Designing a minibinder against a GIY-YIG domain-containing protein

How do you grip a surface made mostly of lysine, serine and asparagine? That is the problem posed by this site on a GIY-YIG domain-containing protein from Planctomycetota. There is little hydrophobic area to bury, so a binder must offer polar groups good replacements for the water they lose. The structures and binding effects here are all predictions and may be mistaken.

Target sequence: MKAELQKIIADFVKVAKLAEIKIELEDISIEFLNCPHTPPVDIPKGKIAVYAFFYNQNCLKVGQFGKKSKARYTSQHYNPNSSKSNLAKNILKHQNILSLSGLNNHNISEWIKTNTDRVNILIDTDFGKLVISLMEAFLHCRFDPVFDGSSVNNRC

Starting 93-residue binder: MSEELKKEVVEILLELIKNKEEVTIPISKIAELLGKDYEDVVDDIEQFLYSDEFTKIMNKEGWDYTLLGEDEDERSKKIKFSFTEEKKKELAQ

Predicted structure:
């Protein structure tokens, strides 16, 4: 995974340069959280990120964390008790597509920690919303996530 | 967020929701009752409200919850409580 992801990020940098964005590989850091994992307790200071979750070598979900995303970075995707779509709710609703059964509101948080790999791809907040959104869109294309997120028309 | 602050949040919420069947509490109200500036604490409170620790505490007290307004203006963030199925069965007897 690490070598493949590094190649994908290098490709993103090429795309960003075509859009006249001044970003280099050294501006991008990657946090790997391999299962079983402990979710982060805080977003790194001054950073925004694209996240991805993986199960059985398939990307489940791609999205982004902005300045006001501490709960999303640390907790929200593991908790089904949200009015908005998140990873926990998508897995519970679509567990048959993943060939899973027996998942419910009481076990989903632990299941995600134990069975999914998570990657956070971080850049300085100063790069701004457009750059992180371009990276998210690029990674949606490259990872082809099972859960399409509401802003992307990619279907699995 | 400190263990003492977590306990205060739980105590505030349990007091606000007692004697009700269903209730929605703004996170700004929690900050107000803590005597804290909303902007200083909202992220920590929201993170705790999404934690497994908070879920276990509230379920043990007979409450389910849903977090609302998370993608809207920060002052629109709120938590809605309702009884667990177990609690509903107890009250129906």
């Amino acid at each position: 995974m690490k070598a493949e992801l590094q190649k994908i990020i290098a490709d993103f940098v090429k795309v960003a340069k075509l859009a006249e964005i001044k970003i280099e590989l050294e501006d991008i850091s990657i946090e790997f959280l391999n299962c079983p994992h402990t979710p982060p307790v805080d977003i790194p200071k001054g950073k925004i990120a694209v996240y991805a979750f993986f199960y059985n070598q398939n990307c489940l979900k791609v999205g982004q964390f902005g300045k006001k995303s501490k709960a999303r970075y640390t907790s929200q995707h593991y908790n089904p008790n949200s009015s908005k779509s998140n990873l926990a709710k998508n897995i519970l609703k679509h567990q048959n597509i993943l060939s899973l059964s027996g998942l419910n509101n009481h076990n989903i948080s632990e299941w995600i920690k134990t069975n999914t790999d998570r990657v956070n791809i971080l850049i300085d907040t100063d790069f701004g919303k457009l750059v992180i959104s371009l990276m998210e869109a690029f990674l949606h294309c490259r990872f082809d996530p099972v859960f399409d997120g509401s802003s992307v028309n990619n279907r699995c | 967020m400190s263990e003492e602050l977590k306990k205060e949040v739980v105590e505030i919420l349990l007091e606000l929701i007692k004697n009700k069947e269903e209730v929605t509490i703004p996170i700004s109200k929690i900050a107000e009752l803590l005597g804290k500036d909303y902007e200083d604490v909202v992220d920590d409170i929201e993170q705790f409200l999404y934690s497994d620790e908070f879920t276990k505490i509230m379920n043990k007290e007979g409450w389910d919850y849903t977090l609302l307004g998370e993608d809207e203006d920060e002052r629109s963030k709120k938590i809605k409580f309702s009884f667990t199925e177990e609690k509903k069965k107890e009250l129906a007897q």

Substitutions are always in the binder, and each trial is compared with the best design so far.

Trial 1 changes glutamate 46 to alanine, threonine 66 to isoleucine and lysine 78 to asparagine, and predicted affinity is higher. Ala46 gives up most of the glutamate's contact with target Ala71, while position 78 has no lasting contact either way. On strand 2, Ile66 rests against target Ser82 and Ser83 as threonine did, perhaps helped by its larger nonpolar surface. All three substitutions carry forward.

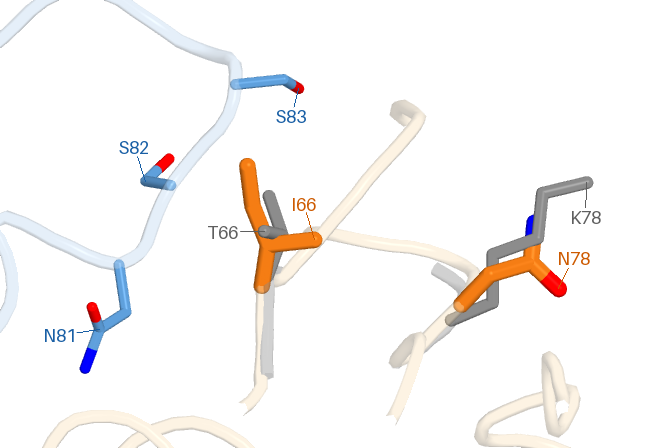
Threonine 66 to isoleucine and lysine 78 to asparagine, with old side chains gray, new ones orange, and target Asn81, Ser82 and Ser83 blue. The close-ups each come from a single predicted structure, whose polar contacts are dashed; the text goes by what most predictions agree on, which may be fewer bonds.

Trial 2 changes tyrosine 50 to threonine, aspartate 52 to threonine and glutamate 74 to tryptophan. The modelled interface deteriorates. Thr50 keeps much of the tyrosine's neighborhood, but binder Asp52 and Glu74 lose their salt bridges to target Lys113 and Lys84, and binder Asp44 loses its bridge to target Lys70. New hydrogen bonds to target Asn79 and Asn81 apparently cannot compensate.

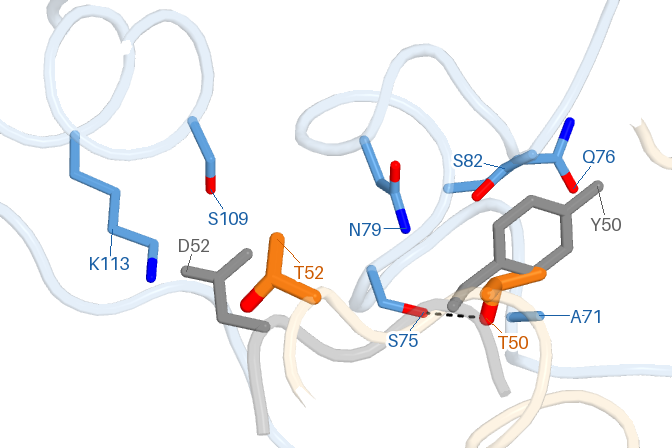
Tyrosine 50 to threonine and aspartate 52 to threonine, with target Asn79, Ser82, Ser109 and Lys113.

Trial 3, leucine 5 to glutamate with leucine 68 to isoleucine, is predicted to be advantageous. Ile68 settles against target Ser83, which leucine only grazed, and its branched side chain may suit the strand. Position 5 stays off the interface. Elsewhere, binder Glu39 gains a salt bridge to target Lys68, and binder Glu74 trades its bridge to target Lys84 for a backbone hydrogen bond. Both substitutions are kept.

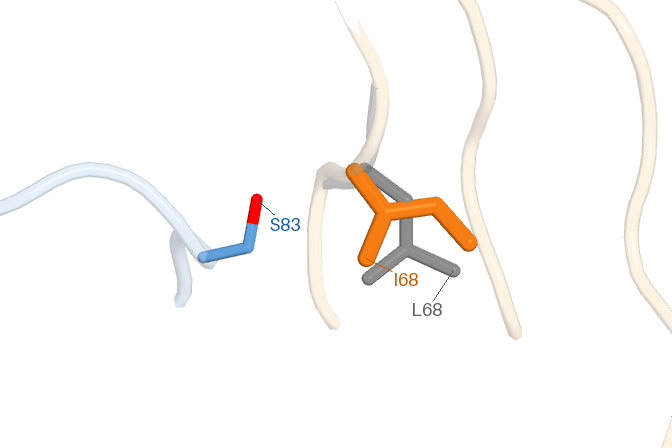
Leucine 68 to isoleucine, with target Ser83.

Trial 4 changes aspartate 43 to glutamate and aspartate 44 to arginine, and the variant is predicted to bind much more weakly. On helix 3, Glu43 adds a hydrogen bond to the backbone of target Lys70, but Arg44 loses the salt bridge to that lysine and finds no other partner. Reversing a charge beside a lysine is a plausible cause.

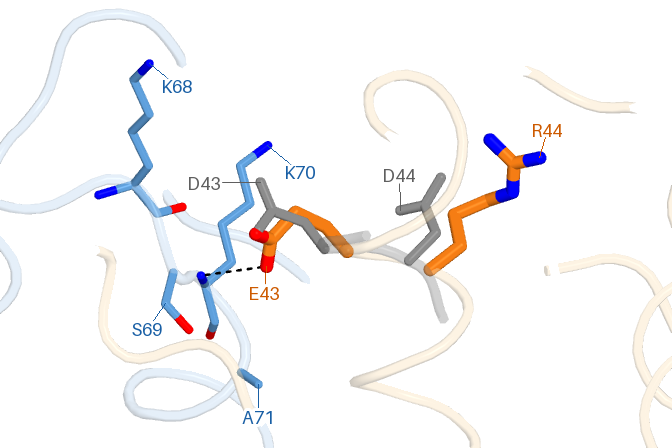
Aspartate 43 to glutamate and aspartate 44 to arginine, with target Lys68 through Ala71.

In trial 5, glutamate 39 to leucine and alanine 46 to methionine are together predicted to be harmful. Leucine cannot maintain the salt bridge to target Lys68, and binder Asp73 also lets go of that lysine. Met46, despite its length, still only brushes target Ala71.

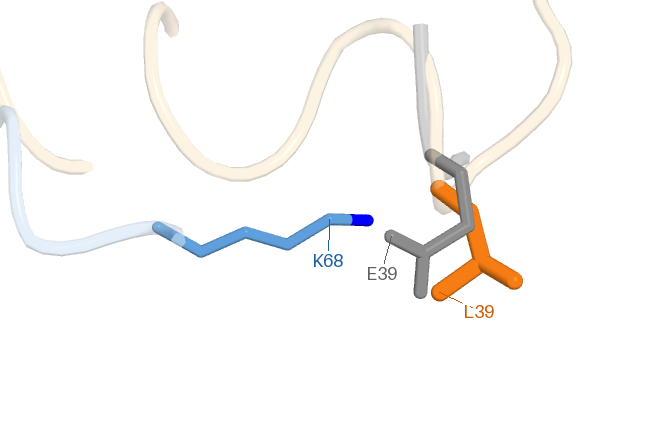
Glutamate 39 to leucine, with target Lys68.

Trial 6 combines alanine 46 to valine, tyrosine 65 to glutamine and arginine 75 to tyrosine. Predicted affinity is far lower, and the binder cannot be placed reliably, so only the old contacts offer clues. Replacing Arg75 removes a positive charge near target Lys68, which looks attractive. However, Tyr65 was hydrogen bonding to target Asn79 and covering target Asn81, and that loss may matter more.

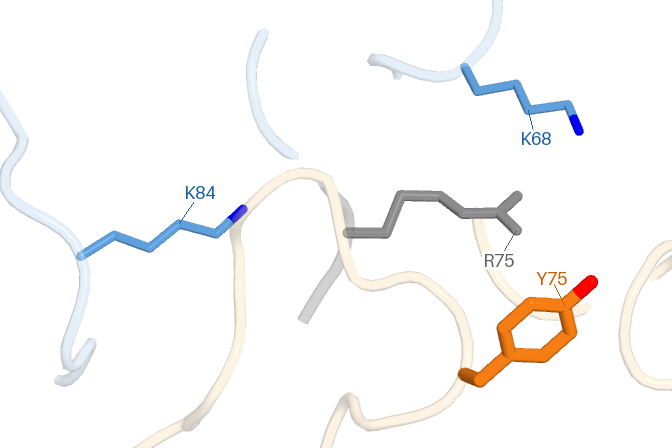
Arginine 75 to tyrosine, overlaid on the earlier design's pose, with target Lys68 and Lys84.

Trial 7, aspartate 44 to glutamate with glutamine 47 to arginine, is predicted to be severely damaging. No dependable complex emerges. Binder Gln47 had hydrogen bonded to target Thr74 and the backbone of target Val41. Its amide both donates and accepts, whereas the arginine side chain only donates and brings positive charge toward target Lys70. Glu44 keeps its charge, though the extra length could also hurt.

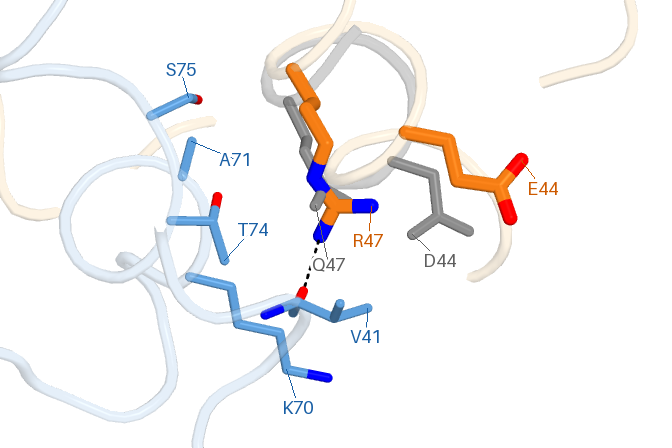
Glutamine 47 to arginine and aspartate 44 to glutamate, with target Val41, Lys70 and Thr74.

Trial 8 changes glutamine 47 to isoleucine, tyrosine 50 to glutamate and isoleucine 66 to leucine. The modelled interface deteriorates sharply, leaving the binding geometry uncertain. Isoleucine lacks the amide of Gln47, and glutamate is probably a poor substitute for a ring that lay across target Ser75, Gln76, Asn79 and Ser82. The share due to Leu66 cannot be separated.

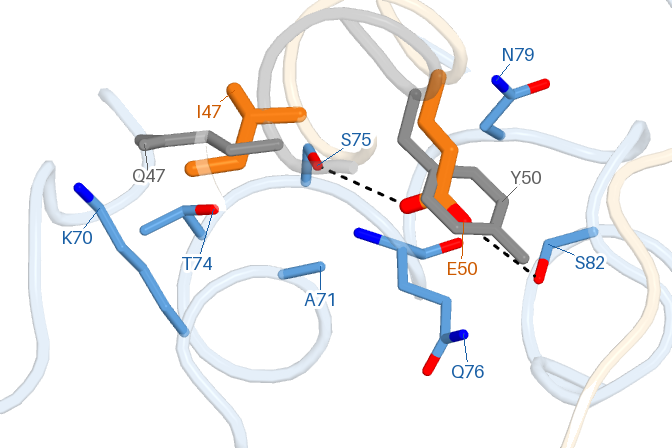
Tyrosine 50 to glutamate and glutamine 47 to isoleucine, with target Thr74, Ser75, Gln76, Asn79 and Ser82.

Trial 9 pairs aspartate 44 to glutamate with tyrosine 50 to arginine, and predicted affinity is much lower, with no trustworthy arrangement. Arginine may fit the tyrosine's broad seat badly while adding charge against a positive surface. Since Glu44 also appears in trial 7, it remains a suspect.

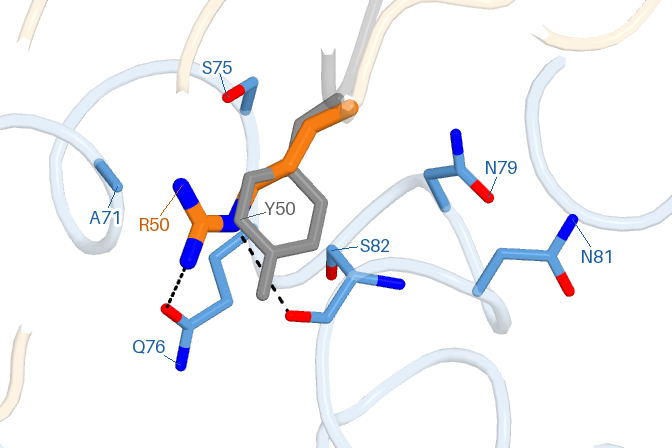
Tyrosine 50 to arginine, with target Ser75, Gln76, Asn79 and Ser82.

Trial 10 changes alanine 46 to phenylalanine and glutamine 47 to methionine. This design is predicted to bind far more weakly. Phe46 hardly reaches target Ala71. Met47 lies against target Lys70 and Thr74 without any of the glutamine's hydrogen bonds, suggesting that filling this space is not enough.

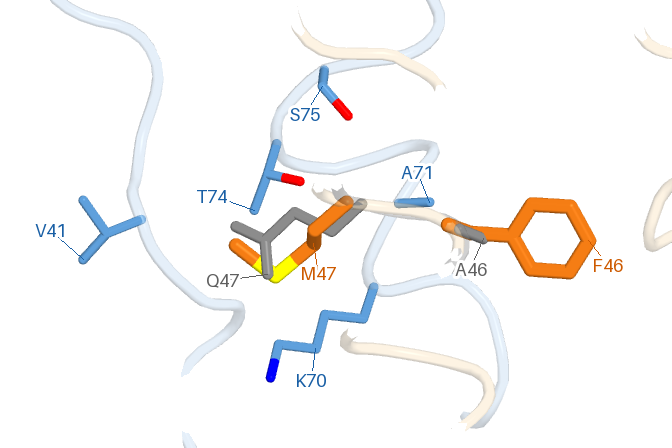
Glutamine 47 to methionine and alanine 46 to phenylalanine, with target Val41, Lys70, Ala71 and Thr74.

Trial 11 brings glutamine 47 to leucine, leucine 67 to histidine and isoleucine 68 to proline, a set predicted to be very harmful. The complex is too uncertain to read. Besides removing the amide at 47, the set alters the strand where Leu67 made backbone-to-backbone hydrogen bonds with target Asn81 and Ser83. An adjacent proline could distort that pairing.

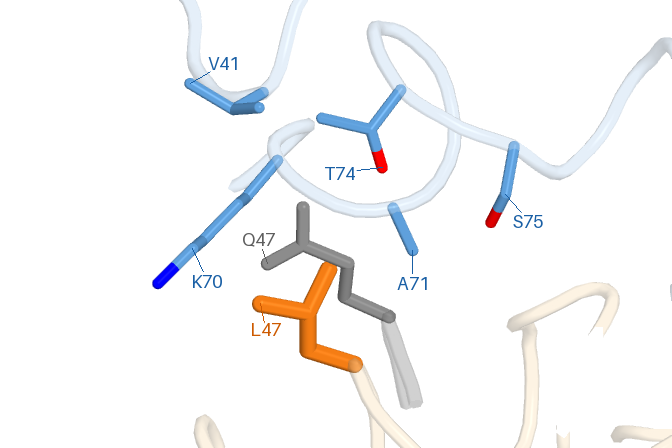
Glutamine 47 to leucine, with target Val41, Thr74 and Ser75.

Trial 12 changes alanine 46 to phenylalanine, isoleucine 68 to asparagine and glutamate 74 to glutamine. Predicted affinity is lower. Asn68 exchanges packing for a hydrogen bond to target Ser83, while Gln74 loses backbone hydrogen bonds to target Arg72 and Lys84. The new bond must compete with water and may repay little of the loss.

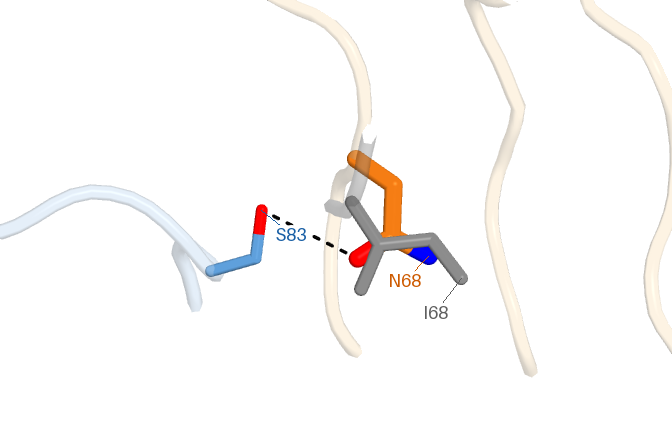
Isoleucine 68 to asparagine, with target Ser83.

In trial 13, leucine 67 to tyrosine, glutamate 70 to alanine and aspartate 73 to glutamate are jointly predicted to be highly damaging. The binder has no well-defined placement. Previously, Glu70 leaned on target Lys84 and Asp73 formed a salt bridge with target Lys68. A bulkier residue at 67 might upset the strand, or the longer acid might miss its partner.

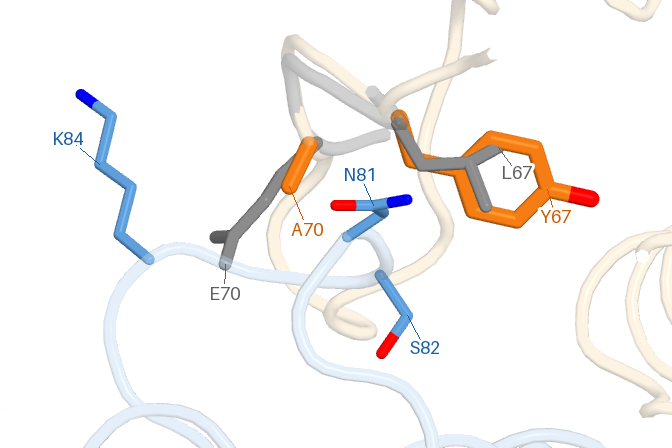
Leucine 67 to tyrosine and glutamate 70 to alanine, with target Asn81, Ser82 and Lys84.

Trial 14 changes asparagine 59 to tyrosine, glutamate 70 to phenylalanine and serine 76 to proline, and the modelled interface improves. From helix 4, Tyr59 reaches target His106, where asparagine had no stable contact. Phe70 keeps the contact with target Lys84, whose hydrocarbon stem can suit an aromatic ring. Pro76 gives up a faint touch on that lysine but may stiffen the loop. The bridge from binder Glu39 to target Lys68 disappears, so it seems dispensable. All three substitutions are retained.

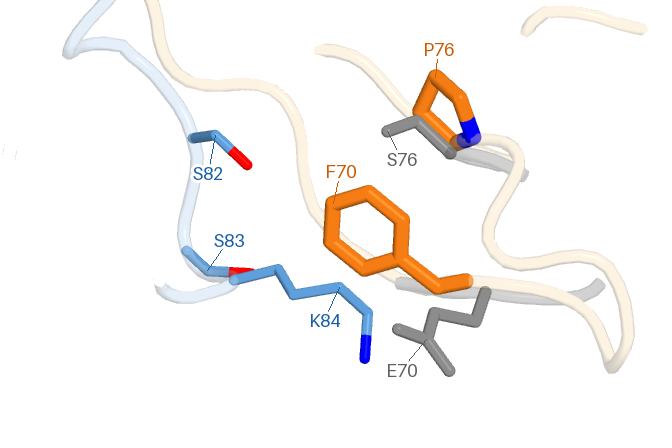
Glutamate 70 to phenylalanine and serine 76 to proline, with target Ser82, Ser83 and Lys84.

Trial 15 changes glutamate 39 to glutamine, isoleucine 66 to valine and leucine 67 to phenylalanine. The variant is predicted to bind much more weakly and yields no reliable complex. Glu39 was scarcely engaged, so suspicion falls on the strand: valine trims the side chain covering target Asn81 through Ser83, and phenylalanine may disturb the backbone pairing.

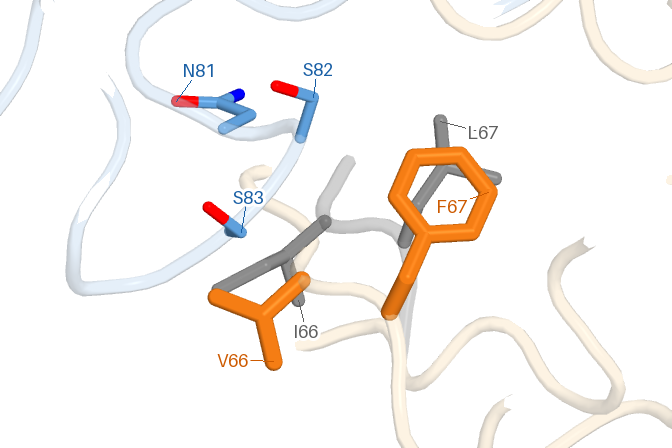
Leucine 67 to phenylalanine and isoleucine 66 to valine, with target Asn81, Ser82 and Ser83.

The best design overall comes from trial 14 and includes the substitutions from trials 1 and 3. Its interface is confidently modelled, and it is predicted to bind far more tightly than the start.

Final sequence: MSEEEKKEVVEILLELIKNKEEVTIPISKIAELLGKDYEDVVDDIAQFLYSDEFTKIMYKEGWDYILIGFDEDERPKNIKFSFTEEKKKELAQ

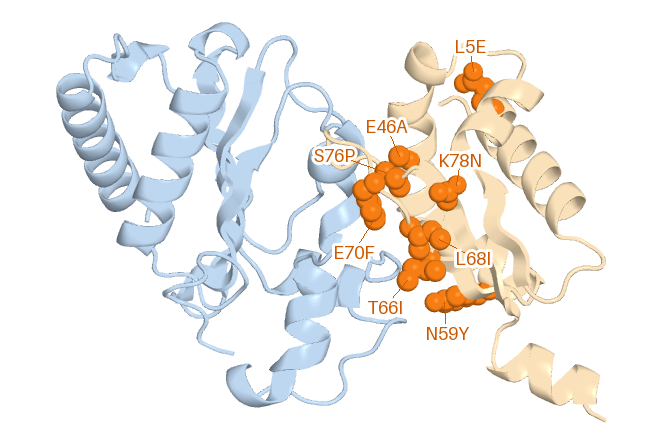
The final complex, with the target pale blue, the binder pale orange and side chains that differ from the start as orange spheres.

Because substitutions always come in groups here, lessons about single positions are inferences. The predictions favor a binder helix presenting a short acid, Asp44, to target Lys70, an amide, Gln47, to target Val41 and Thr74, and a hydroxyl-bearing ring, Tyr50, to the patch around target Asn79 and Ser82. They also favor a binder strand along target Asn79 through Ser83, with Tyr65 hydrogen bonding, Leu67 pairing its backbone, and isoleucines at 66 and 68.

Around that core, the preferred binder has acids at 52, 73 and 74 facing target Lys113, Lys68 and Arg72, and aromatic rings at 59 and 70 against target His106 and Lys84. The predictions argue against replacing binder Gln47 or Tyr50, putting arginine near target Lys70, placing rings at binder position 67 or proline at 68, and enlarging binder Ala46, where extra bulk shows no added contact.